A binder for this site on a bacterial HTH merR-type domain-containing protein had to cover mixed chemistry: positively charged lysines and arginines lay among valines, tyrosines and a loop with exposed backbone.

Target sequence: MNQNDFKIGDLARATGTKVVTIRYYEKIGLLPPPGRSPGNYRSYNKAALDRLRFIRRCRGLGFPLDQIRELLDLAADVARPCAEVDAITATHLQEVERKIADLKALAAELRQISQTCTGGGTISNCRILNAMTSD

Starting design, an 83-residue minibinder: RSPRERRERRPMAKFMVANLKEYTKEIKDAQADIKALKAQLKAAGGKDKDLKQALADKQEALRDEQKDFAAAQRERAEFLASQ

Predicted complex (target, then binder):
Amino acid sequence: MNQNDFKIGDLARATGTKVVTIRYYEKIGLLPPPGRSPGNYRSYNKAALDRLRFIRRCRGLGFPLDQIRELLDLAADVARPCAEVDAITATHLQEVERKIADLKALAAELRQISQTCTGGGTISNCRILNAMTSD
Amino acid sequence: RSPRERRERRPMAKFMVANLKEYTKEIKDAQADIKALKAQLKAAGGKDKDLKQALADKQEALRDEQKDFAAAQRERAEFLASQ
Repeated sequence: MNQNDFKIGDLARATGTKVVTIRYYEKIGLLPPPGRSPGNYRSYNKAALDRLRFIRRCRGLGFPLDQIRELLDLAADVARPCAEVDAITATHLQEVERKIADLKALAAELRQISQTCTGGGTISNCRILNAMTSD
Repeated sequence: RSPRERRERRPMAKFMVANLKEYTKEIKDAQADIKALKAQLKAAGGKDKDLKQALADKQEALRDEQKDFAAAQRERAEFLASQ
């Protein structure tokens, strides 16, 4: 884009990110300190936009902030082997696959509980509620 | 909430308080700058184009900051209500 400066609200709208989240990312070092424009408001360039878009994509894939920081640090050091990125991604993939398996198991459990509904009388005899309390 | 979400929520809550305090300071400083610019413009006879522009820029930035402060207050209230 031709624009070198835009306000924090423009950055927020362009990325679907709340202003407070952008300021938080600056505080914790995920985003660099912004520039300042006449009138002393925060000013952002294309590099800041691209960096926040990267952070947003990683968040959408479920990466926690500490892993995103590692990815950003690795991306800044072109001499480091790509294998370090592969390791971080592989760890996150395992966590995602585990969550998928857990959710599938939960769905199967709920289907079974729902299919055994007896319709028999009172809350104290409800098989759905009894299954929940037997944790 | 997942364990990762719980670990991230507490620092965000602490930051929201600090962020509101920072807005208050930034607004106070901008108001002081505006007062100073108005005095400088008056001392220059009210016709200095550079001082007029600097004042207009600062006034616009203050209005934007006050709007952002109101939004930040609302966002914190919503965040706390979601606990």

All structures and binding outcomes here were computed, and none was measured. Each round mutated the best design so far, called the baseline. Residues belong to the binder unless marked as the target's.

## Round 1: E22Y/Y23A

In helix 1, E22 formed salt bridges with target R23 and R42, while Y23 lay against target R23 and hydrogen-bonded to it. The E22Y/Y23A change hurt predicted binding badly, and no reliable complex emerged. Removing two partners of the same arginine was the likely cause, though their shares could not be separated.

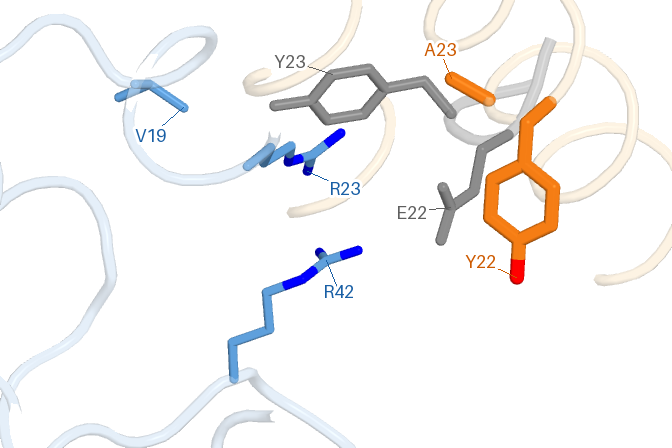
E22Y/Y23A beside target V19, R23 and R42, with old side chains in gray, new ones in orange and target residues in blue. In every panel, a dashed line is a polar contact in that particular model; some don't hold up in repeat predictions, and the text doesn't count them.

## Round 2: A77V/E78D

Neither A77 nor E78, late in helix 2, touched the target consistently. In this model, A77V/E78D appeared to leave the binder better at binding, and it became the baseline. The new residues made no lasting contact either, so the contacts did not explain the gain.

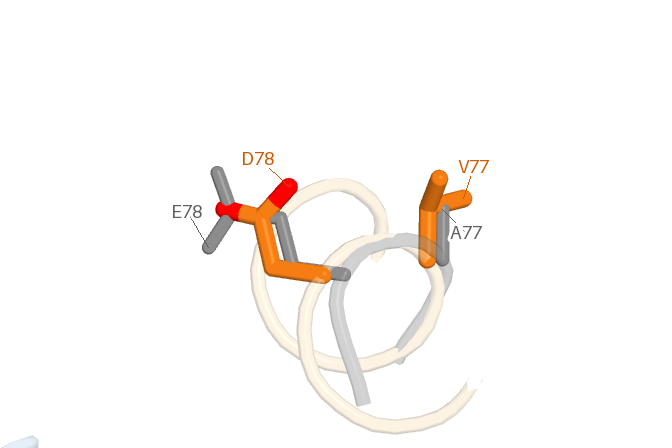
A77V/E78D, with no target residue near enough to draw.

## Round 3: K58L/E75R

Along helix 2, K58 rested on target G39, and E75 on target K18 and V20. According to the prediction, K58L/E75R made the binder far worse at holding the target, leaving its placement uncertain. Arginine may have repelled target K18, or leucine may have suited the loop poorly.

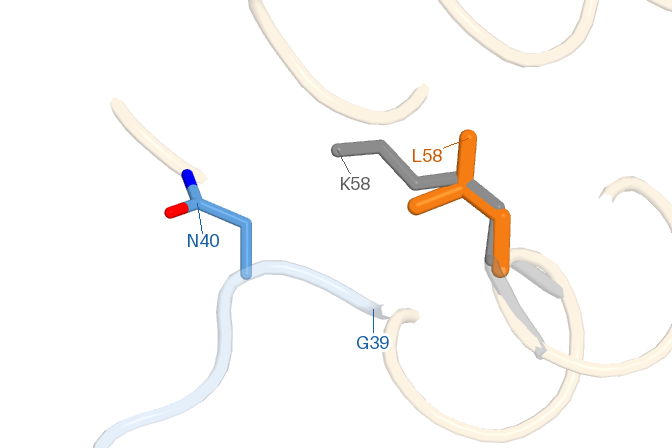
K58L near target G39 and N40, with the variant laid onto the earlier design's pose.

## Round 4: F15D/E60Y

F15 in helix 1 nestled among target V20, R23, Y24 and K27, and E60 in helix 2 paired with target K7. The computed verdict on F15D/E60Y was strongly detrimental, with no dependable binding mode. A short, charged aspartate probably could not replace the ring's broad nonpolar contact, although losing the salt bridge may also have mattered.

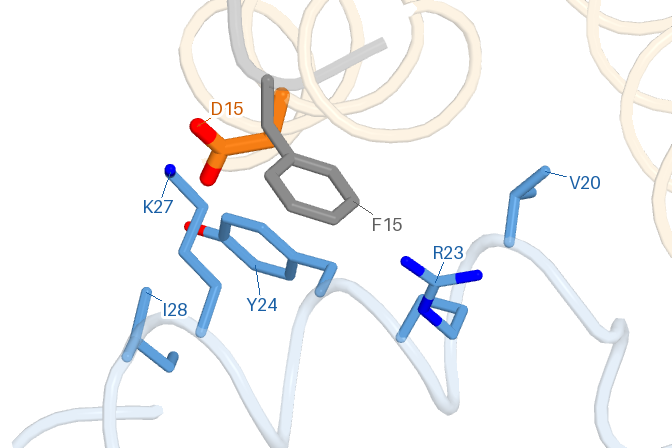
F15D among target V20, R23, Y24, K27 and I28.

## Round 5: E26D/D64T

E26 in helix 1 made salt bridges to target R23 and R42, as D64 in helix 2 did to target K7. Our calculations indicated that E26D/D64T disfavored complex formation. D26 only grazed target R23, and T64 scarcely reached target K7. Aspartate kept the charge but was one carbon shorter, suggesting that reach mattered, though neither mutation was tried alone.

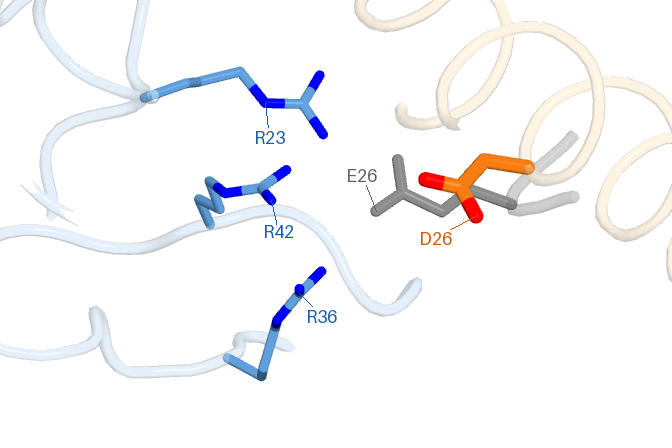
E26D facing target R23, R36 and R42.

## Round 6: D64L

This mutation replaced the acid paired with target K7 and left E26 intact. Following D64L, the binder was predicted to bind more strongly, and the variant became the baseline.

L64 packed against target K7 and Y41. Nearby, D68 gained packing and a hydrogen bond with target Y41, and D57 regained contact with target P38. Meanwhile, E60 lost its salt bridge to target K7, and E75 left target K18. Covering the lysine's hydrocarbon stem and the tyrosine ring was probably worth more than exposed charge pairs, which compete with water. The smaller threonine may have lacked the reach to do this.

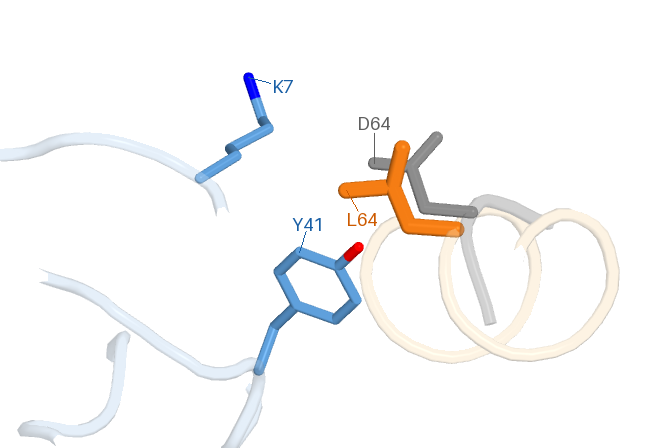
D64L beside target K7 and Y41.

## Round 7: L64R/D68E

L64 lay against target K7 and Y41, and D68 hydrogen-bonded to that tyrosine. The L64R/D68E change hurt modelled binding severely. R64 put a positive charge beside target K7, while E68 lost the tyrosine and merely brushed target I8. Contacts with target R42, P38 and G39 were also lost, although E75 returned to target K18. Repulsion and an overlong acid may together have shifted the helix.

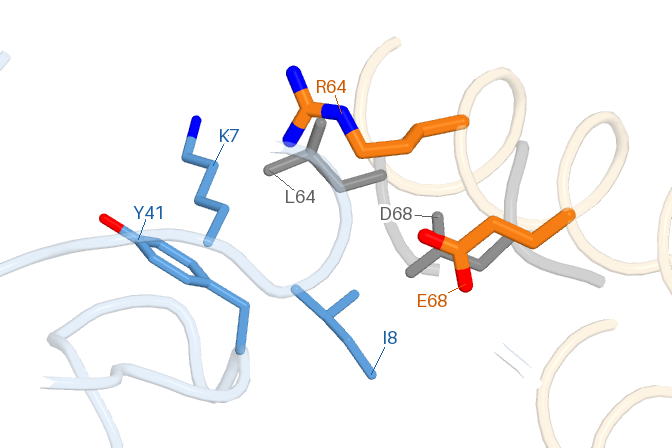
L64R/D68E with target K7, I8 and Y41.

## Round 8: T24V/E65L

T24 in helix 1 had no stable target contact, and E65 in helix 2 only skimmed target R23 and Y41. In the model, T24V/E65L appeared to improve binding, and both mutations joined the baseline. V24 stayed off the interface, while the binder's L65 settled against target Y41. Extending the nonpolar patch beside L64 was a plausible reason, but a contribution from V24 could not be excluded.

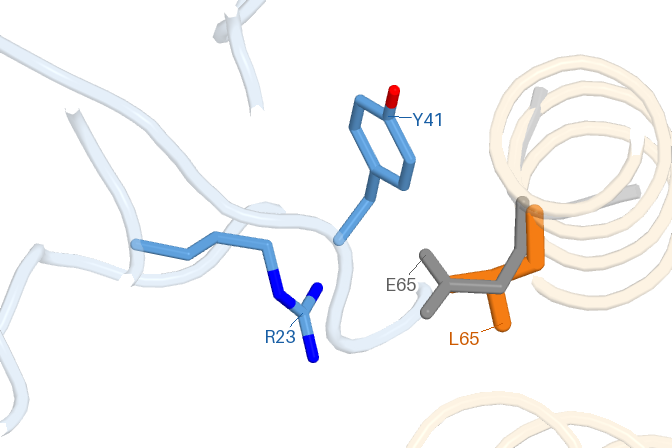
E65L near target R23 and Y41.

## Round 9: P11R/E75D

P11 in helix 1 lightly touched target Y24, and E75 leaned on target V20. According to the prediction, P11R/E75D made the binder about as good at holding the target as before, so the baseline stood. R11 remained marginal, and D75 kept the valine contact while adding a salt bridge to target K18. R4 moved away from the like charge of target R59, but D68 lost its packing with target Y41, so gains and losses may have cancelled.

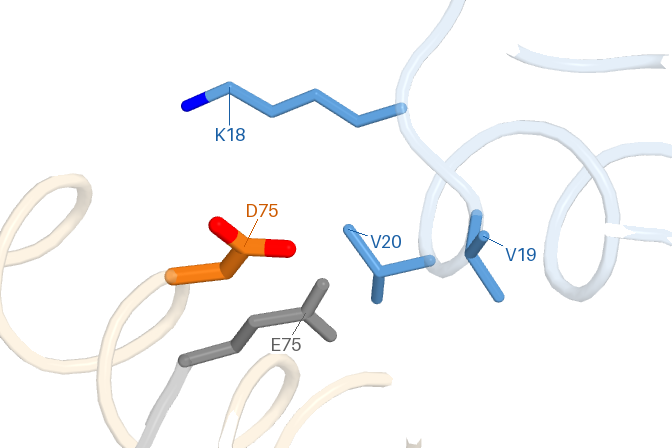
E75D beside target K18, V19 and V20.

## Round 10: M16Q/E75F

M16 in helix 1 and E75 in helix 2 both touched target V20. When M16Q/E75F was modelled, the verdict was heavily detrimental, and no convincing complex formed. Polar glutamine may have covered the valine poorly, or phenylalanine may have crowded it.

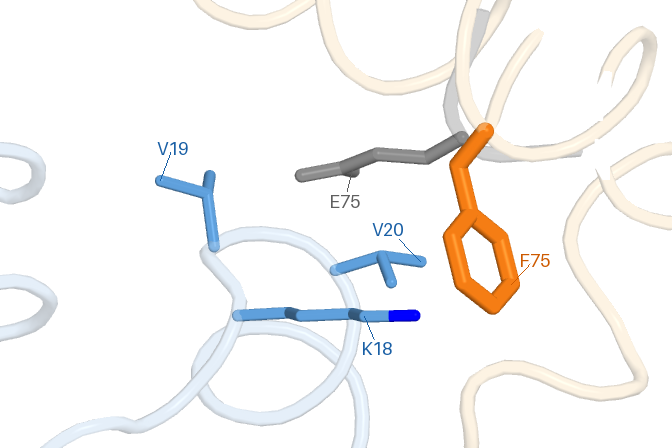
E75F near target K18, V19 and V20, with the variant superimposed on the earlier design's pose.

## Round 11: V77A

V77A restored the original alanine at a position with no regular target contact. Our calculations indicated that it was roughly neutral toward complex formation, and V77 was retained. A77 also stayed clear of the target, although distant R4 gained packing and a backbone hydrogen bond with target R59. The valine thus seemed dispensable, hinting that E78D had mattered more in round 2.

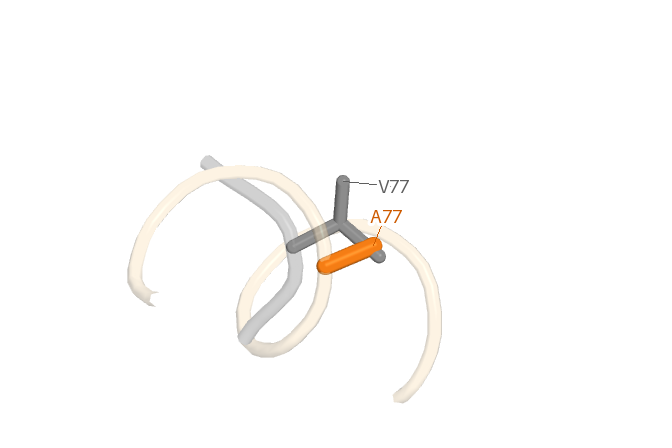
V77A, with no target residue close enough to show.

## Round 12: E26K/D68N

E26 bridged target R23 and R42, while D68 packed and hydrogen-bonded with target Y41. Following E26K/D68N, the binder was expected to bind far more weakly, and it could not be placed reliably. A lysine facing two arginines was the likeliest cause, with the effect of N68 unresolved.

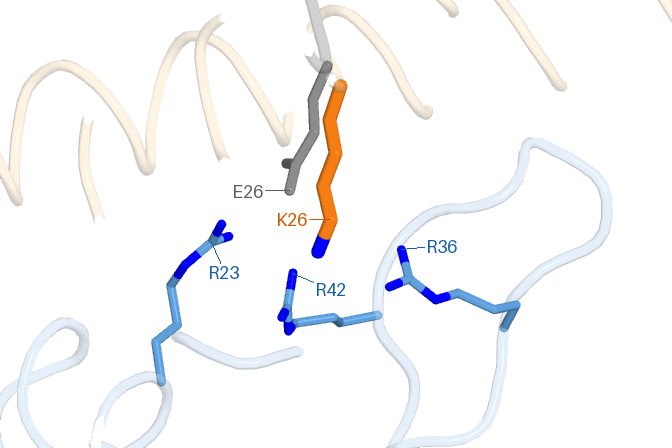
E26K near target R23, R36 and R42, with the variant laid onto the earlier design's pose.

## Round 13: A61T

A61 in helix 2 sat against the target's loop at G39. The A61T change was about neutral for predicted binding and was not kept. T61 preserved that contact, hydrogen-bonded to the glycine's backbone and reached target Y41. The new bond may only have repaid the cost of taking the hydroxyl out of water.

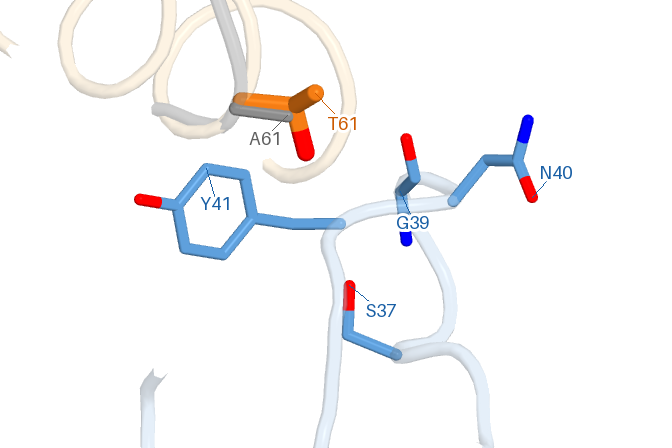
A61T beside target S37, G39, N40 and Y41.

## Round 14: R4D/L65Y

R4 in helix 1 touched target G62 and P64 and hydrogen-bonded to the backbone of target F63, but lay near positively charged target R59. The binder's L65 rested on target Y41. In this model, R4D/L65Y appeared to leave binding no better or worse, and the baseline held.

D4 kept only target P64. Y65 stayed on target Y41 and added hydrogen bonds to target R36 and the backbone of target N40. Either both positions were tolerant or their effects offset each other.

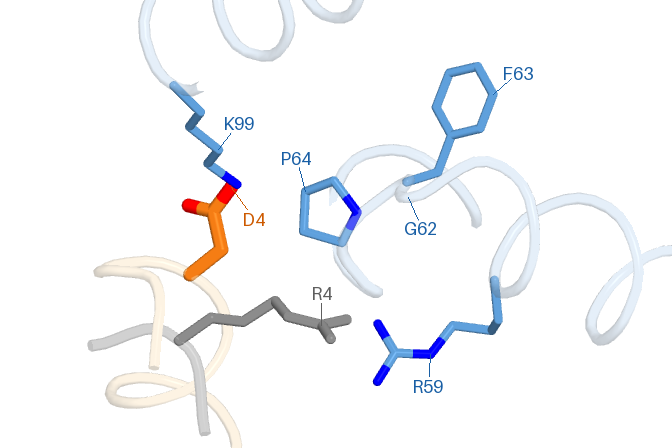
R4D with target R59, G62, F63, P64 and K99.

## Round 15: E26K

This round reversed only the charge of E26, the partner of target R23 and R42. According to the prediction, E26K made the binder much worse at holding the target, with no trustworthy bound arrangement. The reversal was therefore damaging even without D68N, probably because it turned attraction into repulsion.

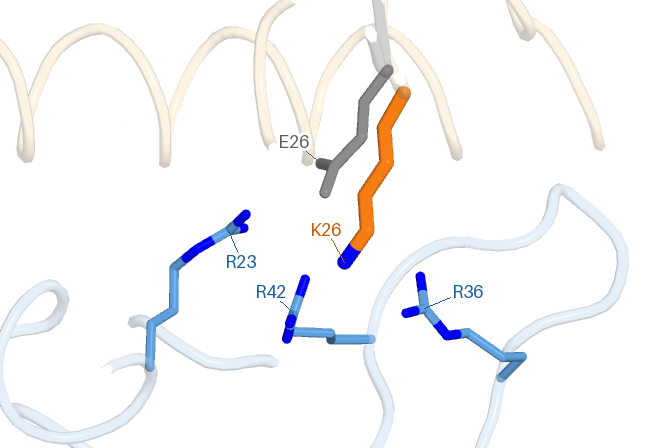
E26K facing target R23, R36 and R42, with the variant overlaid on the earlier design's pose.

## Round 16: E60Q/A61Q

E60 no longer had a steady partner, and A61 sat against target G39. The computed verdict on E60Q/A61Q was sharply detrimental. Q60 remained unengaged, Q61 hardly met the glycine, and D57 and K58 lost their hold on target P38 and G39. Added contacts from N19 and Y23 to target R23 did not compensate. Since alanine and threonine both fitted at 61, the longer glutamine probably pushed the helix off the loop, though losing the charge of E60 may have contributed.

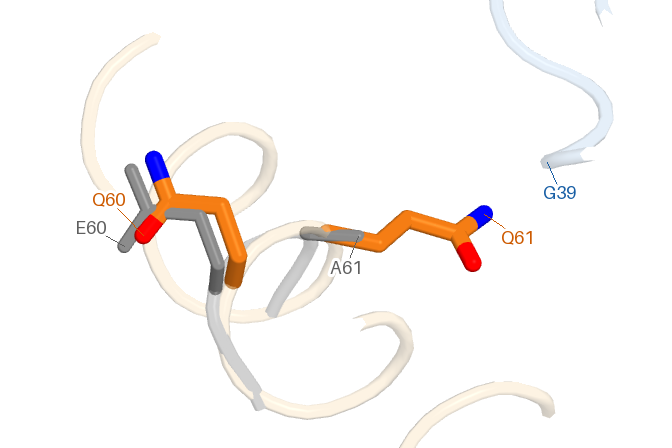
E60Q/A61Q near target G39, with the old binder laid onto the new pose.

## The resulting design

The best design was the baseline from round 8, carrying T24V/D64L/E65L/A77V/E78D. Its predicted binding was far better than the starting design's, and its interface was modelled with confidence.

Final sequence: RSPRERRERRPMAKFMVANLKEYVKEIKDAQADIKALKAQLKAAGGKDKDLKQALADKQEALRLLQKDFAAAQRERVDFLASQ

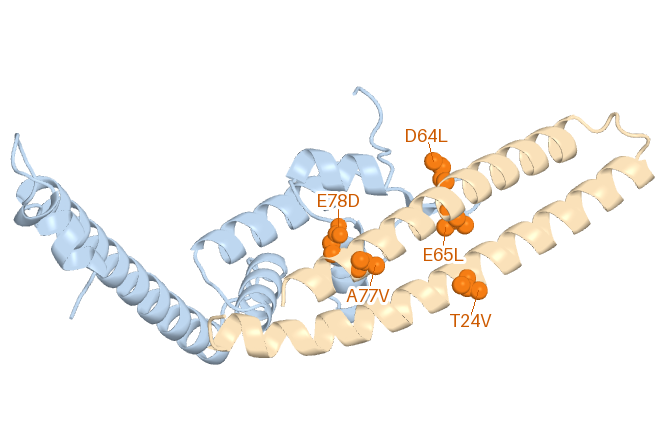
The final complex, with the target in pale blue, the binder in pale orange and side chains that differ from the start as orange spheres.

## What the target wanted

On helix 1, the predictions favored keeping glutamate at 26 to reach target R23 and R42, with N19, E22 and Y23 also engaging target R23. They favored retaining aromatic F15 and nonpolar M16 around target V20, although these, like E22 and Y23, were changed only in pairs. M12 on target Y24 and the salt bridge from E8 to target R59 went untested.

On helix 2, they favored leucine at 64 against target K7 and Y41, with leucine or tyrosine at 65 and aspartate at 68 around that same target tyrosine, and a small residue at 61 against the loop. They argued against positive charge at 26 and, on evidence from paired mutations, against a shorter acid there, arginine at 64, a long side chain at 61, and arginine or phenylalanine at 75. Extra hydrogen bonds or salt bridges did not reliably improve predicted binding, and the clearest gain came with nonpolar cover for target K7 and Y41.